Group 10 secretory phospholipase A2 poses a problem of mixed chemistry. At this largely helical site, aromatic rings, leucines and cysteines lie among glutamates, arginines and histidines, so a binder has to cover nonpolar surface without leaving buried polar groups short of partners.

Target sequence: MLLLLLLLLLGPGPGFSEATRRSHVYKRGLLELAGTLDCVGPRSPMAYMNYGCYCGLGGHGEPRDAIDWCCYHHDCCYSRAQDAGCSPKLDRYPWKCMDHHILCGPAENKCQELLCRCDEELAYCLAGTEYHLKYLFFPSILCEKDSPKCN

Starting nanobody (VHH): QVQLVETGGGLVQAGGSLRLSCAASGRTVPFLRYAWFRQAPGTEREFVALIYLGGHARYADSVKGRFVISRDNDKNMAYLQMNSLKSEDTAIYYCGAVIFATGGPPDDPDRYAYWGQGTQVTVSS

Backbone model:
């Protein structure tokens, strides 16, 4: 299938068969990430599945443009959540889309709040950016070895 | 780090307009989320408006329809256009900024890491 999406990207389903128990299910929390991006717009979450040096699978180097910087900071946000004991790729969180605005919560624990706020910040960061096709499927070899430090 | 400087405050008659500017300088300024807060004498700092990197904005109910926040990413500036000013808009207006906030609602002043020194807006009747 596709991968439908993979669930978005990476998880079309897979999970179908119990992917939920496997160690390589990277993307369970990505339903909310894709949903929040879709709520705000301006473009499909699929546009970011492999973009620049940081959008999609994470990466290294100097971010290439505004979209890539949004993804870089989102990676940093997830890293901070992991340091706080959360599992950004696995944890789900409650949220709603209301008229293109993300409403986080009500959270049952700090991880739900942290992860929703990471995705909310990304969605609004990406909104209004200009998309540059030259960065779609950007070769990782063109991304420098060192990355800016988070924060 | 990031430094913010507000300009554009002053005295204006009720019903008038002012435009505040917030100039950002520093290493990571292109990626800031900006907000304006205000504080009248004897009150706590009150949220006015915020604008995300991509241009999406939110406003306090008390200013919706009268104030417009905007940004110029090429100049690292944020602006607050204030129209139809009322005497209760009199306050010191502060520009706040953060690169990528976590931990709470975006209209909470504790979510902002950098602050300017404020600019006075006085609305006479």

Residues are numbered sequentially along each chain, not by an antibody scheme. The structures and binding effects below are a prediction model's estimates, presumably sensible but never measured. Each candidate is made from and compared with the current lead, initially the starting nanobody.

## Candidate 1: Y52->V

Q: The binder's Y52, in the CDR2 loop, rests against target Y124. What does the mutation Y52->V do?

A: The predicted effect is negative, and the current lead stays. The candidate cannot be placed reliably on the target, so the reason is uncertain, but valine may be too short to replace the contact between rings.

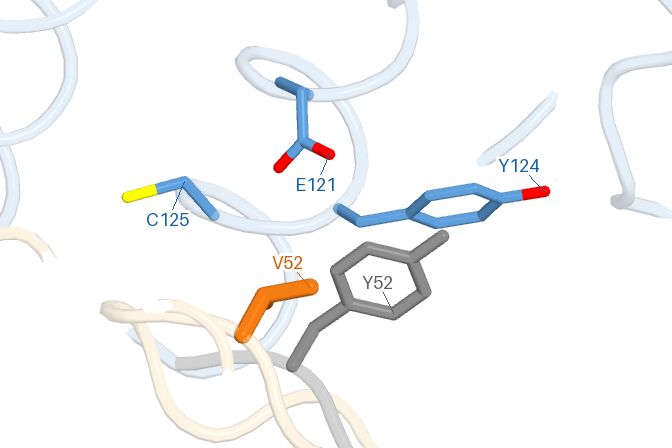
Y52->V near target E121, Y124 and C125, with the old side chain gray, the new one orange and target residues blue. Here and below, any dashes link polar atoms that lie close in one sampled model; the text goes by what most predictions agree on, which may be fewer bonds.

## Candidate 2: P105->N

Q: In CDR3, the binder's P105 only grazes target R117. How does P105->N fare?

A: It has a negative predicted effect and is dropped. No dependable binding geometry emerges to explain this, though proline restricts the backbone and may help CDR3 hold its shape.

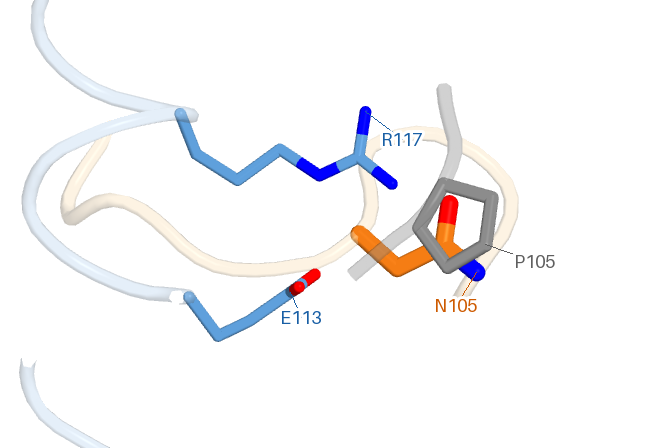
P105->N beside target E113 and R117.

## Candidate 3: G54->L

Q: The binder's G54, in CDR2, lightly brushes target Y124, C125, A127 and G128. What follows from G54->L?

A: The predicted effect is negative, so glycine remains. The candidate's placement is uncertain. Leucine may lack room here, or the loop may need a backbone shape that glycine adopts more easily.

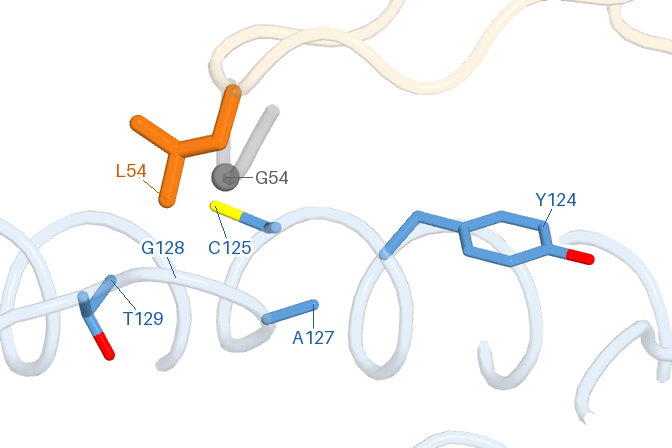
G54->L with target Y124, C125, A127, G128 and T129.

## Candidate 4: F31->M

Q: In CDR1, the binder's F31 lies against target W69. What happens with F31->M?

A: The predicted effect is strongly positive, and this candidate becomes the current lead. M31 keeps the contact with target W69 and also reaches A66. A flexible, nonpolar chain probably follows this surface better than a rigid ring does.

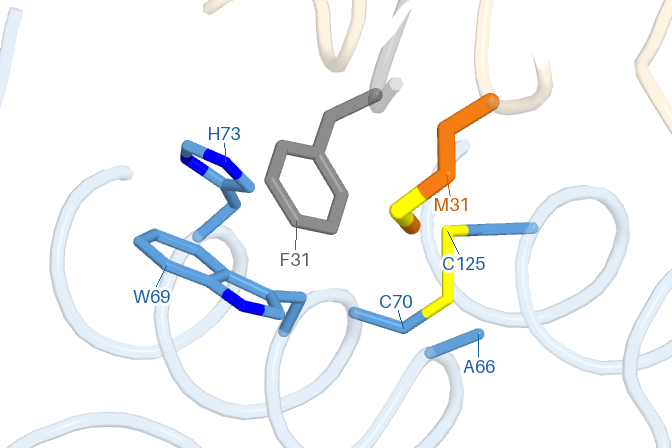
F31->M among target A66, W69, C70, H73 and C125.

## Candidate 5: T28->N and M31->Y

Q: Within the binder's CDR1, T28 has no lasting contact with the target, while M31 meets target A66 and W69. What do T28->N and M31->Y do together?

A: Their predicted effect is negative, and the pair is set aside. N28 likewise finds no steady partner, and Y31 touches target W69 but loses A66. Returning to a ring at position 31 is a plausible cause, although the mutations are not tested separately.

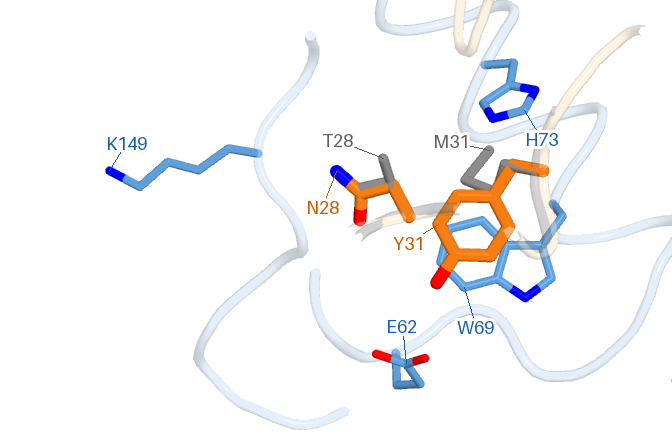
M31->Y and T28->N near target E62, W69, H73 and K149, with the old binder superimposed on the new pose.

## Candidate 6: Y52->W

Q: The binder's Y52 still leans on target Y124. What comes of Y52->W?

A: A positive predicted effect makes this the current lead, carrying M31 and W52. Tryptophan keeps target Y124, adds E120 and hydrogen bonds to E121, while binder A101 also settles against E121. The indole seems to suit this mixed patch by offering both a broad aromatic face and an NH donor for a carboxylate.

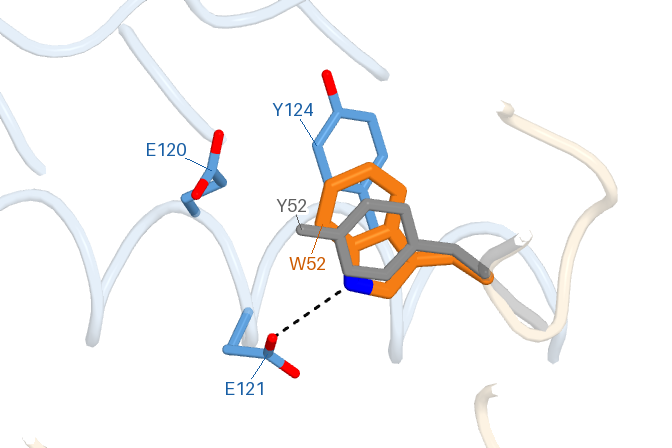
Y52->W against target E120, E121 and Y124.

## Candidate 7: M31->Y and A101->I

Q: Binder M31 contacts target A66 and W69. Binder A101, in CDR3, touches target E121 and hydrogen bonds to it through the backbone. How does M31->Y with A101->I fare?

A: The predicted effect is strongly negative, leaving the current lead unchanged. Y31 retains target A66 and W69. I101 touches target H73, C77 and E121, its backbone now bonding to R80, and binder L53 gains target C125. These contacts do not explain the setback, so a fuller interface need not be a better one.

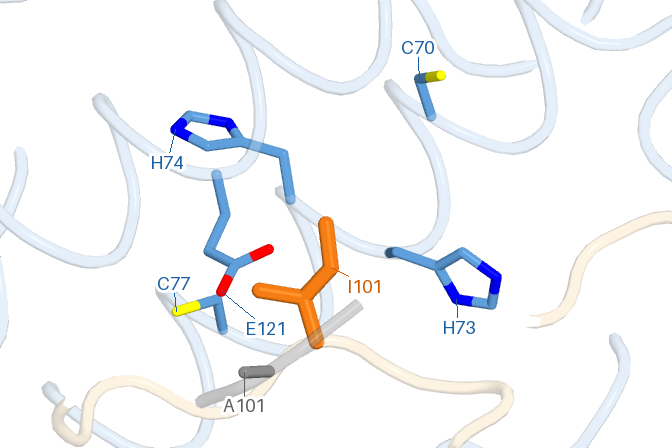
A101->I among target C70, H73, H74, C77 and E121.

## Candidate 8: T28->N and A101->I

Q: Binder T28 has no steady partner, and binder A101 touches target E121 and bonds to it through the backbone. What does pairing T28->N with A101->I do?

A: The predicted effect is positive, and both mutations join M31 and W52 in the current lead. N28 makes no lasting contact, the I101 backbone bonds to target R80 instead of E121, and binder T102 gains target R117 and C118. CDR3 may sit better, but neither mutation can take sole credit. Since candidate 7 shares I101, suspicion for that result falls on Y31 or its combination with I101.

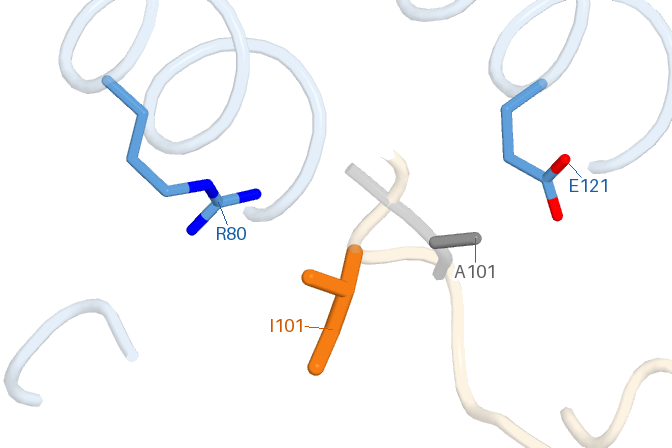
A101->I with target R80 and E121.

## Candidate 9: M31->Y and F100->G

Q: Binder M31 now only skims target A66, W69, C70 and C125. Binder F100, in CDR3, nestles among target H73, H74, C77, E121, L122 and C125. What results from M31->Y with F100->G?

A: The pair has a strongly negative predicted effect and is discarded. Y31 touches and hydrogen bonds to target W69, but G100 scarcely reaches target H73. The binder shifts, making new contacts with target H73, C125 and A127, while its W52 loses target E120 and the bond to E121, and its L53 leaves target G128. Emptying the phenylalanine's pocket is a likely cause, though Y31 may contribute.

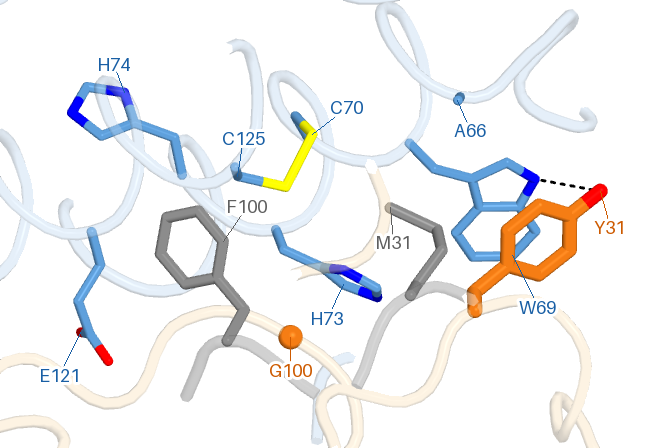
F100->G and M31->Y with target A66, W69, C70, H73, H74, E121 and C125.

## Candidate 10: W52->Q

Q: Binder W52 lies against target E120 and Y124 and hydrogen bonds to E121. What does W52->Q do?

A: The predicted effect is strongly negative, so W52 stays. Q52 holds only target Y124. Binder R33 gains target C125, but binder L53, I99 and F100 lose target G128, H73 and H74, respectively. Glutamine can donate hydrogen bonds, yet apparently lacks the rigid bulk that supports the surrounding interface.

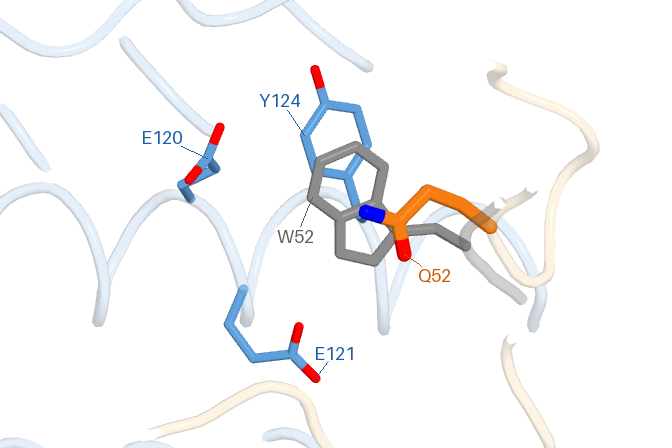
W52->Q beside target E120, E121 and Y124.

## Candidate 11: W52->Y

Q: With binder W52 engaging target E120, E121 and Y124, what happens when W52->Y restores the starting residue?

A: The reversal has a strongly negative predicted effect and is not kept. Its binding geometry is unresolved, but the result agrees with candidate 6 and suggests that an aromatic ring alone cannot replace the indole.

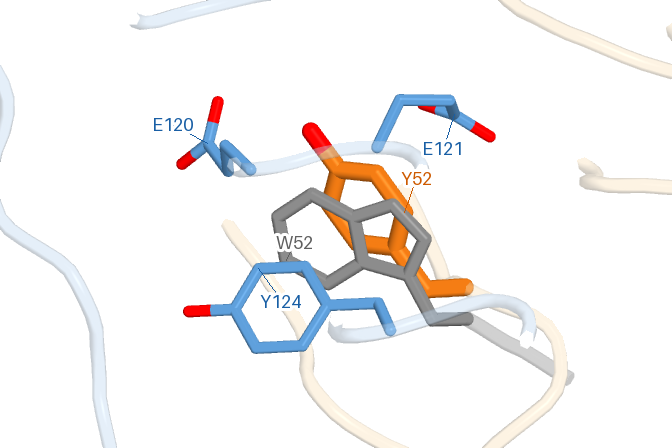
W52->Y near target E120, E121 and Y124.

## Candidate 12: T102->Y

Q: In CDR3, binder T102 sits against target C77, R117 and C118. How does T102->Y fare?

A: The predicted effect is negative, and threonine is retained. Y102 hydrogen bonds to target H73 and touches H73, C76, C77 and R80, while binder W52 adds packing against target E121. However, Y102 gives up target R117 and C118, suggesting that the ring cannot fit where threonine sits.

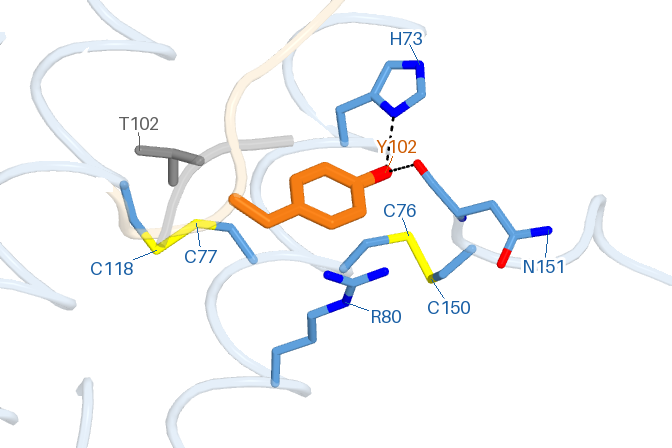
T102->Y with target H73, C76, C77, R80, C118, C150 and N151.

## Candidate 13: W52->N

Q: Binder W52 spans target E120 and Y124 while bonding to E121. What follows from W52->N?

A: The predicted effect is strongly negative, and the current lead stands. There is no trustworthy pose to interpret, but a small amide presumably covers too little of this patch, much as with glutamine.

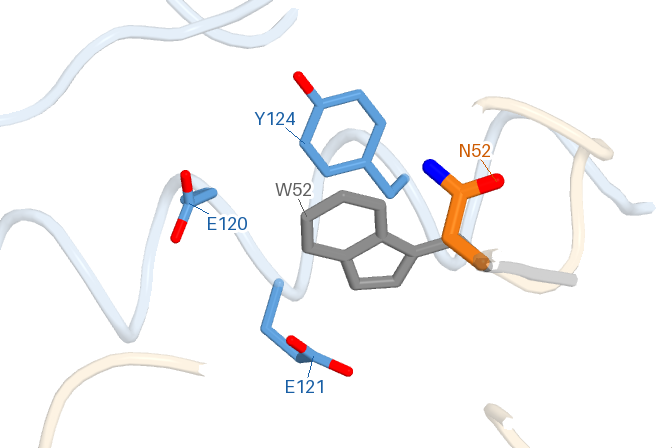
W52->N near target E120, E121 and Y124, with the variant superimposed on the earlier design's pose.

## Candidate 14: G54->A

Q: Binder G54 makes glancing contact with target Y124, A127 and G128. What does G54->A do?

A: The added methyl group has a strongly negative predicted effect and is rejected. A54 presses on target A127 and binder T102 gains target R80, but binder L53, I99 and F100 lose target G128, H73 and H74, respectively. Taken with the leucine result, this suggests that even a small side chain disturbs the loop's shape or its close approach.

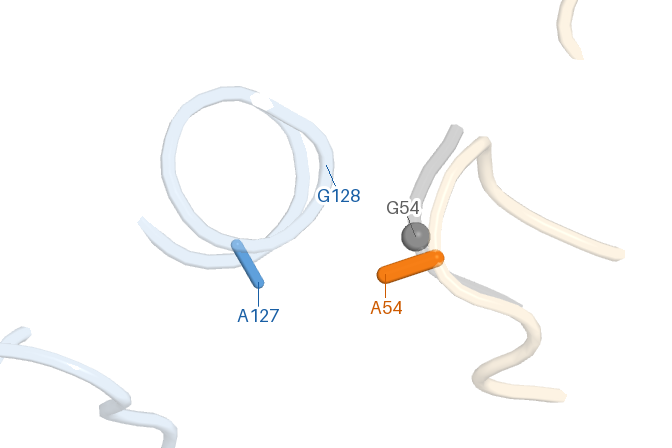
G54->A next to target A127 and G128.

## Candidate 15: F100->M

Q: Binder F100 is surrounded by target H73, H74, C77, E121, L122 and C125. What comes of F100->M?

A: The predicted effect is strongly negative, so F100 remains. Of those target residues, M100 keeps only H73, and it reaches N151 instead. Binder I99 loses target H73, and binder T102 loses target C77 and R117. Nonpolar character seems insufficient here without the flat shape of a ring.

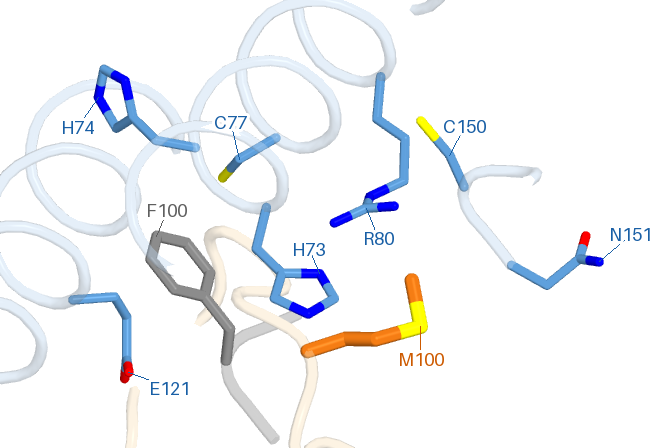
F100->M with target H73, H74, C77, R80, E121, C150 and N151.

## Candidate 16: F100->Y

Q: F100->Y adds a hydroxyl to the same binder ring, which lies between the target helices bearing H73 and L122. What is the result?

A: The predicted effect is strongly negative, and the mutation is dropped. The pose moves, leaving Y100 against only target H73 and N151. Binder I101 gains target E121, while binder T102 loses target C77 and C118. The pocket probably lacks either room or a hydrogen bond partner for the hydroxyl.

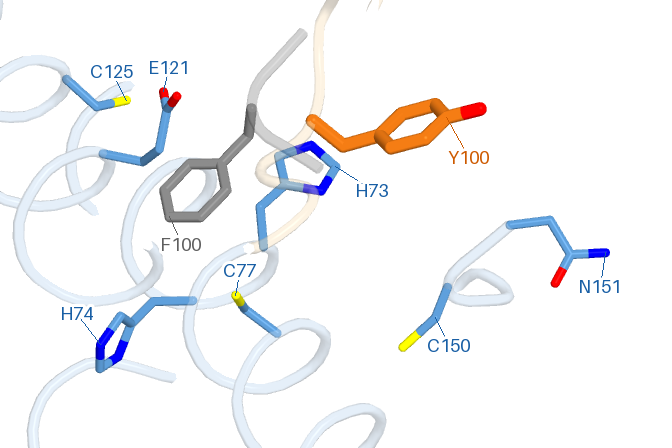
F100->Y with target H73, H74, C77, E121, C125, C150 and N151.

## Candidate 17: T102->W

Q: Binder T102 contacts target C77, R117 and C118. What happens with T102->W?

A: A strongly negative predicted effect leaves T102 in place. W102 meets target C76, C77, R80, C150 and N151, abandoning R117 and C118 as tyrosine does. Binder I101 gains target E121, but binder F100 loses target C125. A bulky ring here appears to turn away from threonine's niche, and this one may also unsettle F100.

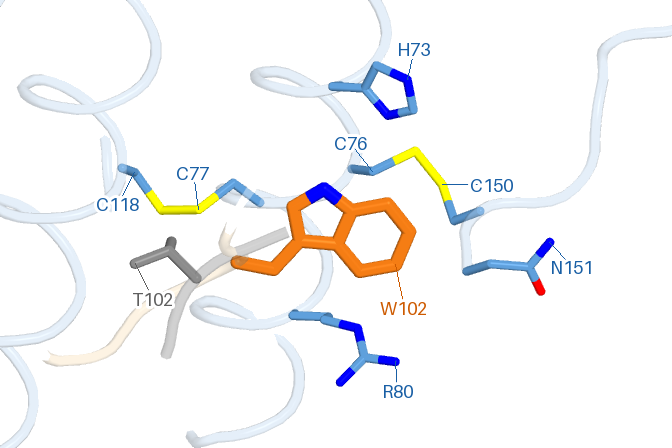
T102->W among target H73, C76, C77, R80, C118, C150 and N151.

## Candidate 18: I101->W

Q: Binder I101 hydrogen bonds through its backbone to target R80. How does I101->W fare?

A: The predicted effect is strongly negative, so I101 stays. W101 keeps that bond and touches target H73, H74, C77, E121, L122 and C125, the very residues that surround F100 in the current lead. The binder shifts, and its W52, L53 and G54 engage target C125. Meanwhile W52 loses target E120, L53 loses target G128, and binder R58 loses its bond to the backbone of target I102. Tryptophan probably competes for the F100 pocket and pulls CDR2 out of position.

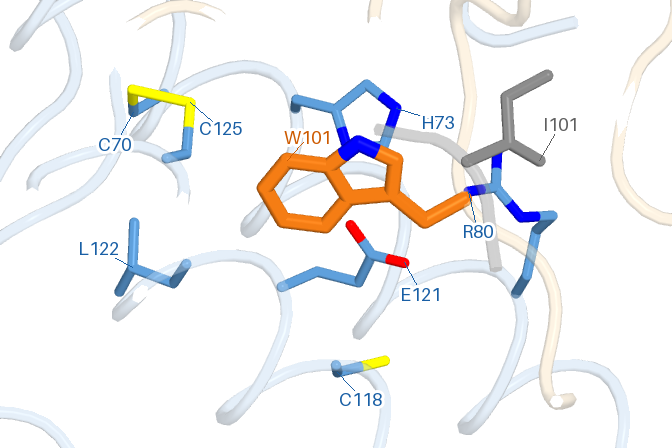
I101->W with target C70, H73, R80, C118, E121, L122 and C125.

## What this target wants

The best design is candidate 8, carrying T28->N, F31->M, Y52->W and A101->I. Their combined predicted effect relative to the start is strongly positive, and the interface is modelled with confidence.

Final sequence: QVQLVETGGGLVQAGGSLRLSCAASGRNVPMLRYAWFRQAPGTEREFVALIWLGGHARYADSVKGRFVISRDNDKNMAYLQMNSLKSEDTAIYYCGAVIFITGGPPDDPDRYAYWGQGTQVTVSS

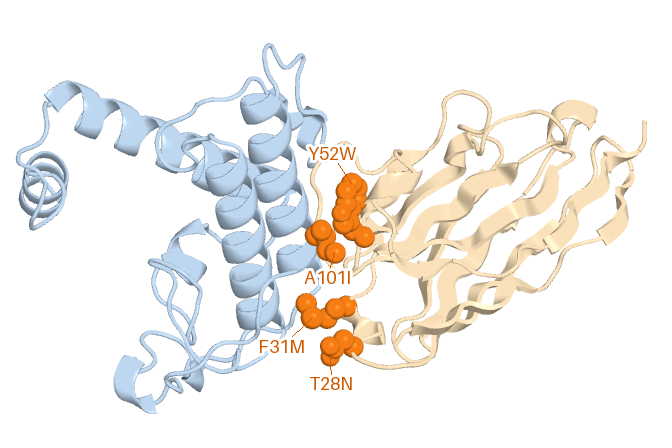
The whole final complex, with the target pale blue, the binder pale orange and side chains that differ from the start as orange spheres.

The predictions favor an interface built on binder F100 and W52. Position 100 needs a plain phenyl ring between the target's helices, and position 52 an indole that covers target E120 and Y124 while bonding to E121. Binder R33 and R58 add salt bridges to target E121 and E120, respectively, although neither is tested by mutation.

Around this core, the predictions favor flexible methionine at binder position 31, glycine at 54, compact threonine at 102 and proline at 105. Isoleucine at 101 is supported only together with N28. They argue against the rings tried at 31, smaller residues at 52, added side chains at 54, a hydroxyl or flexible chain at 100, and bulky aromatics at 101 or 102, whose new contacts come at the expense of existing ones.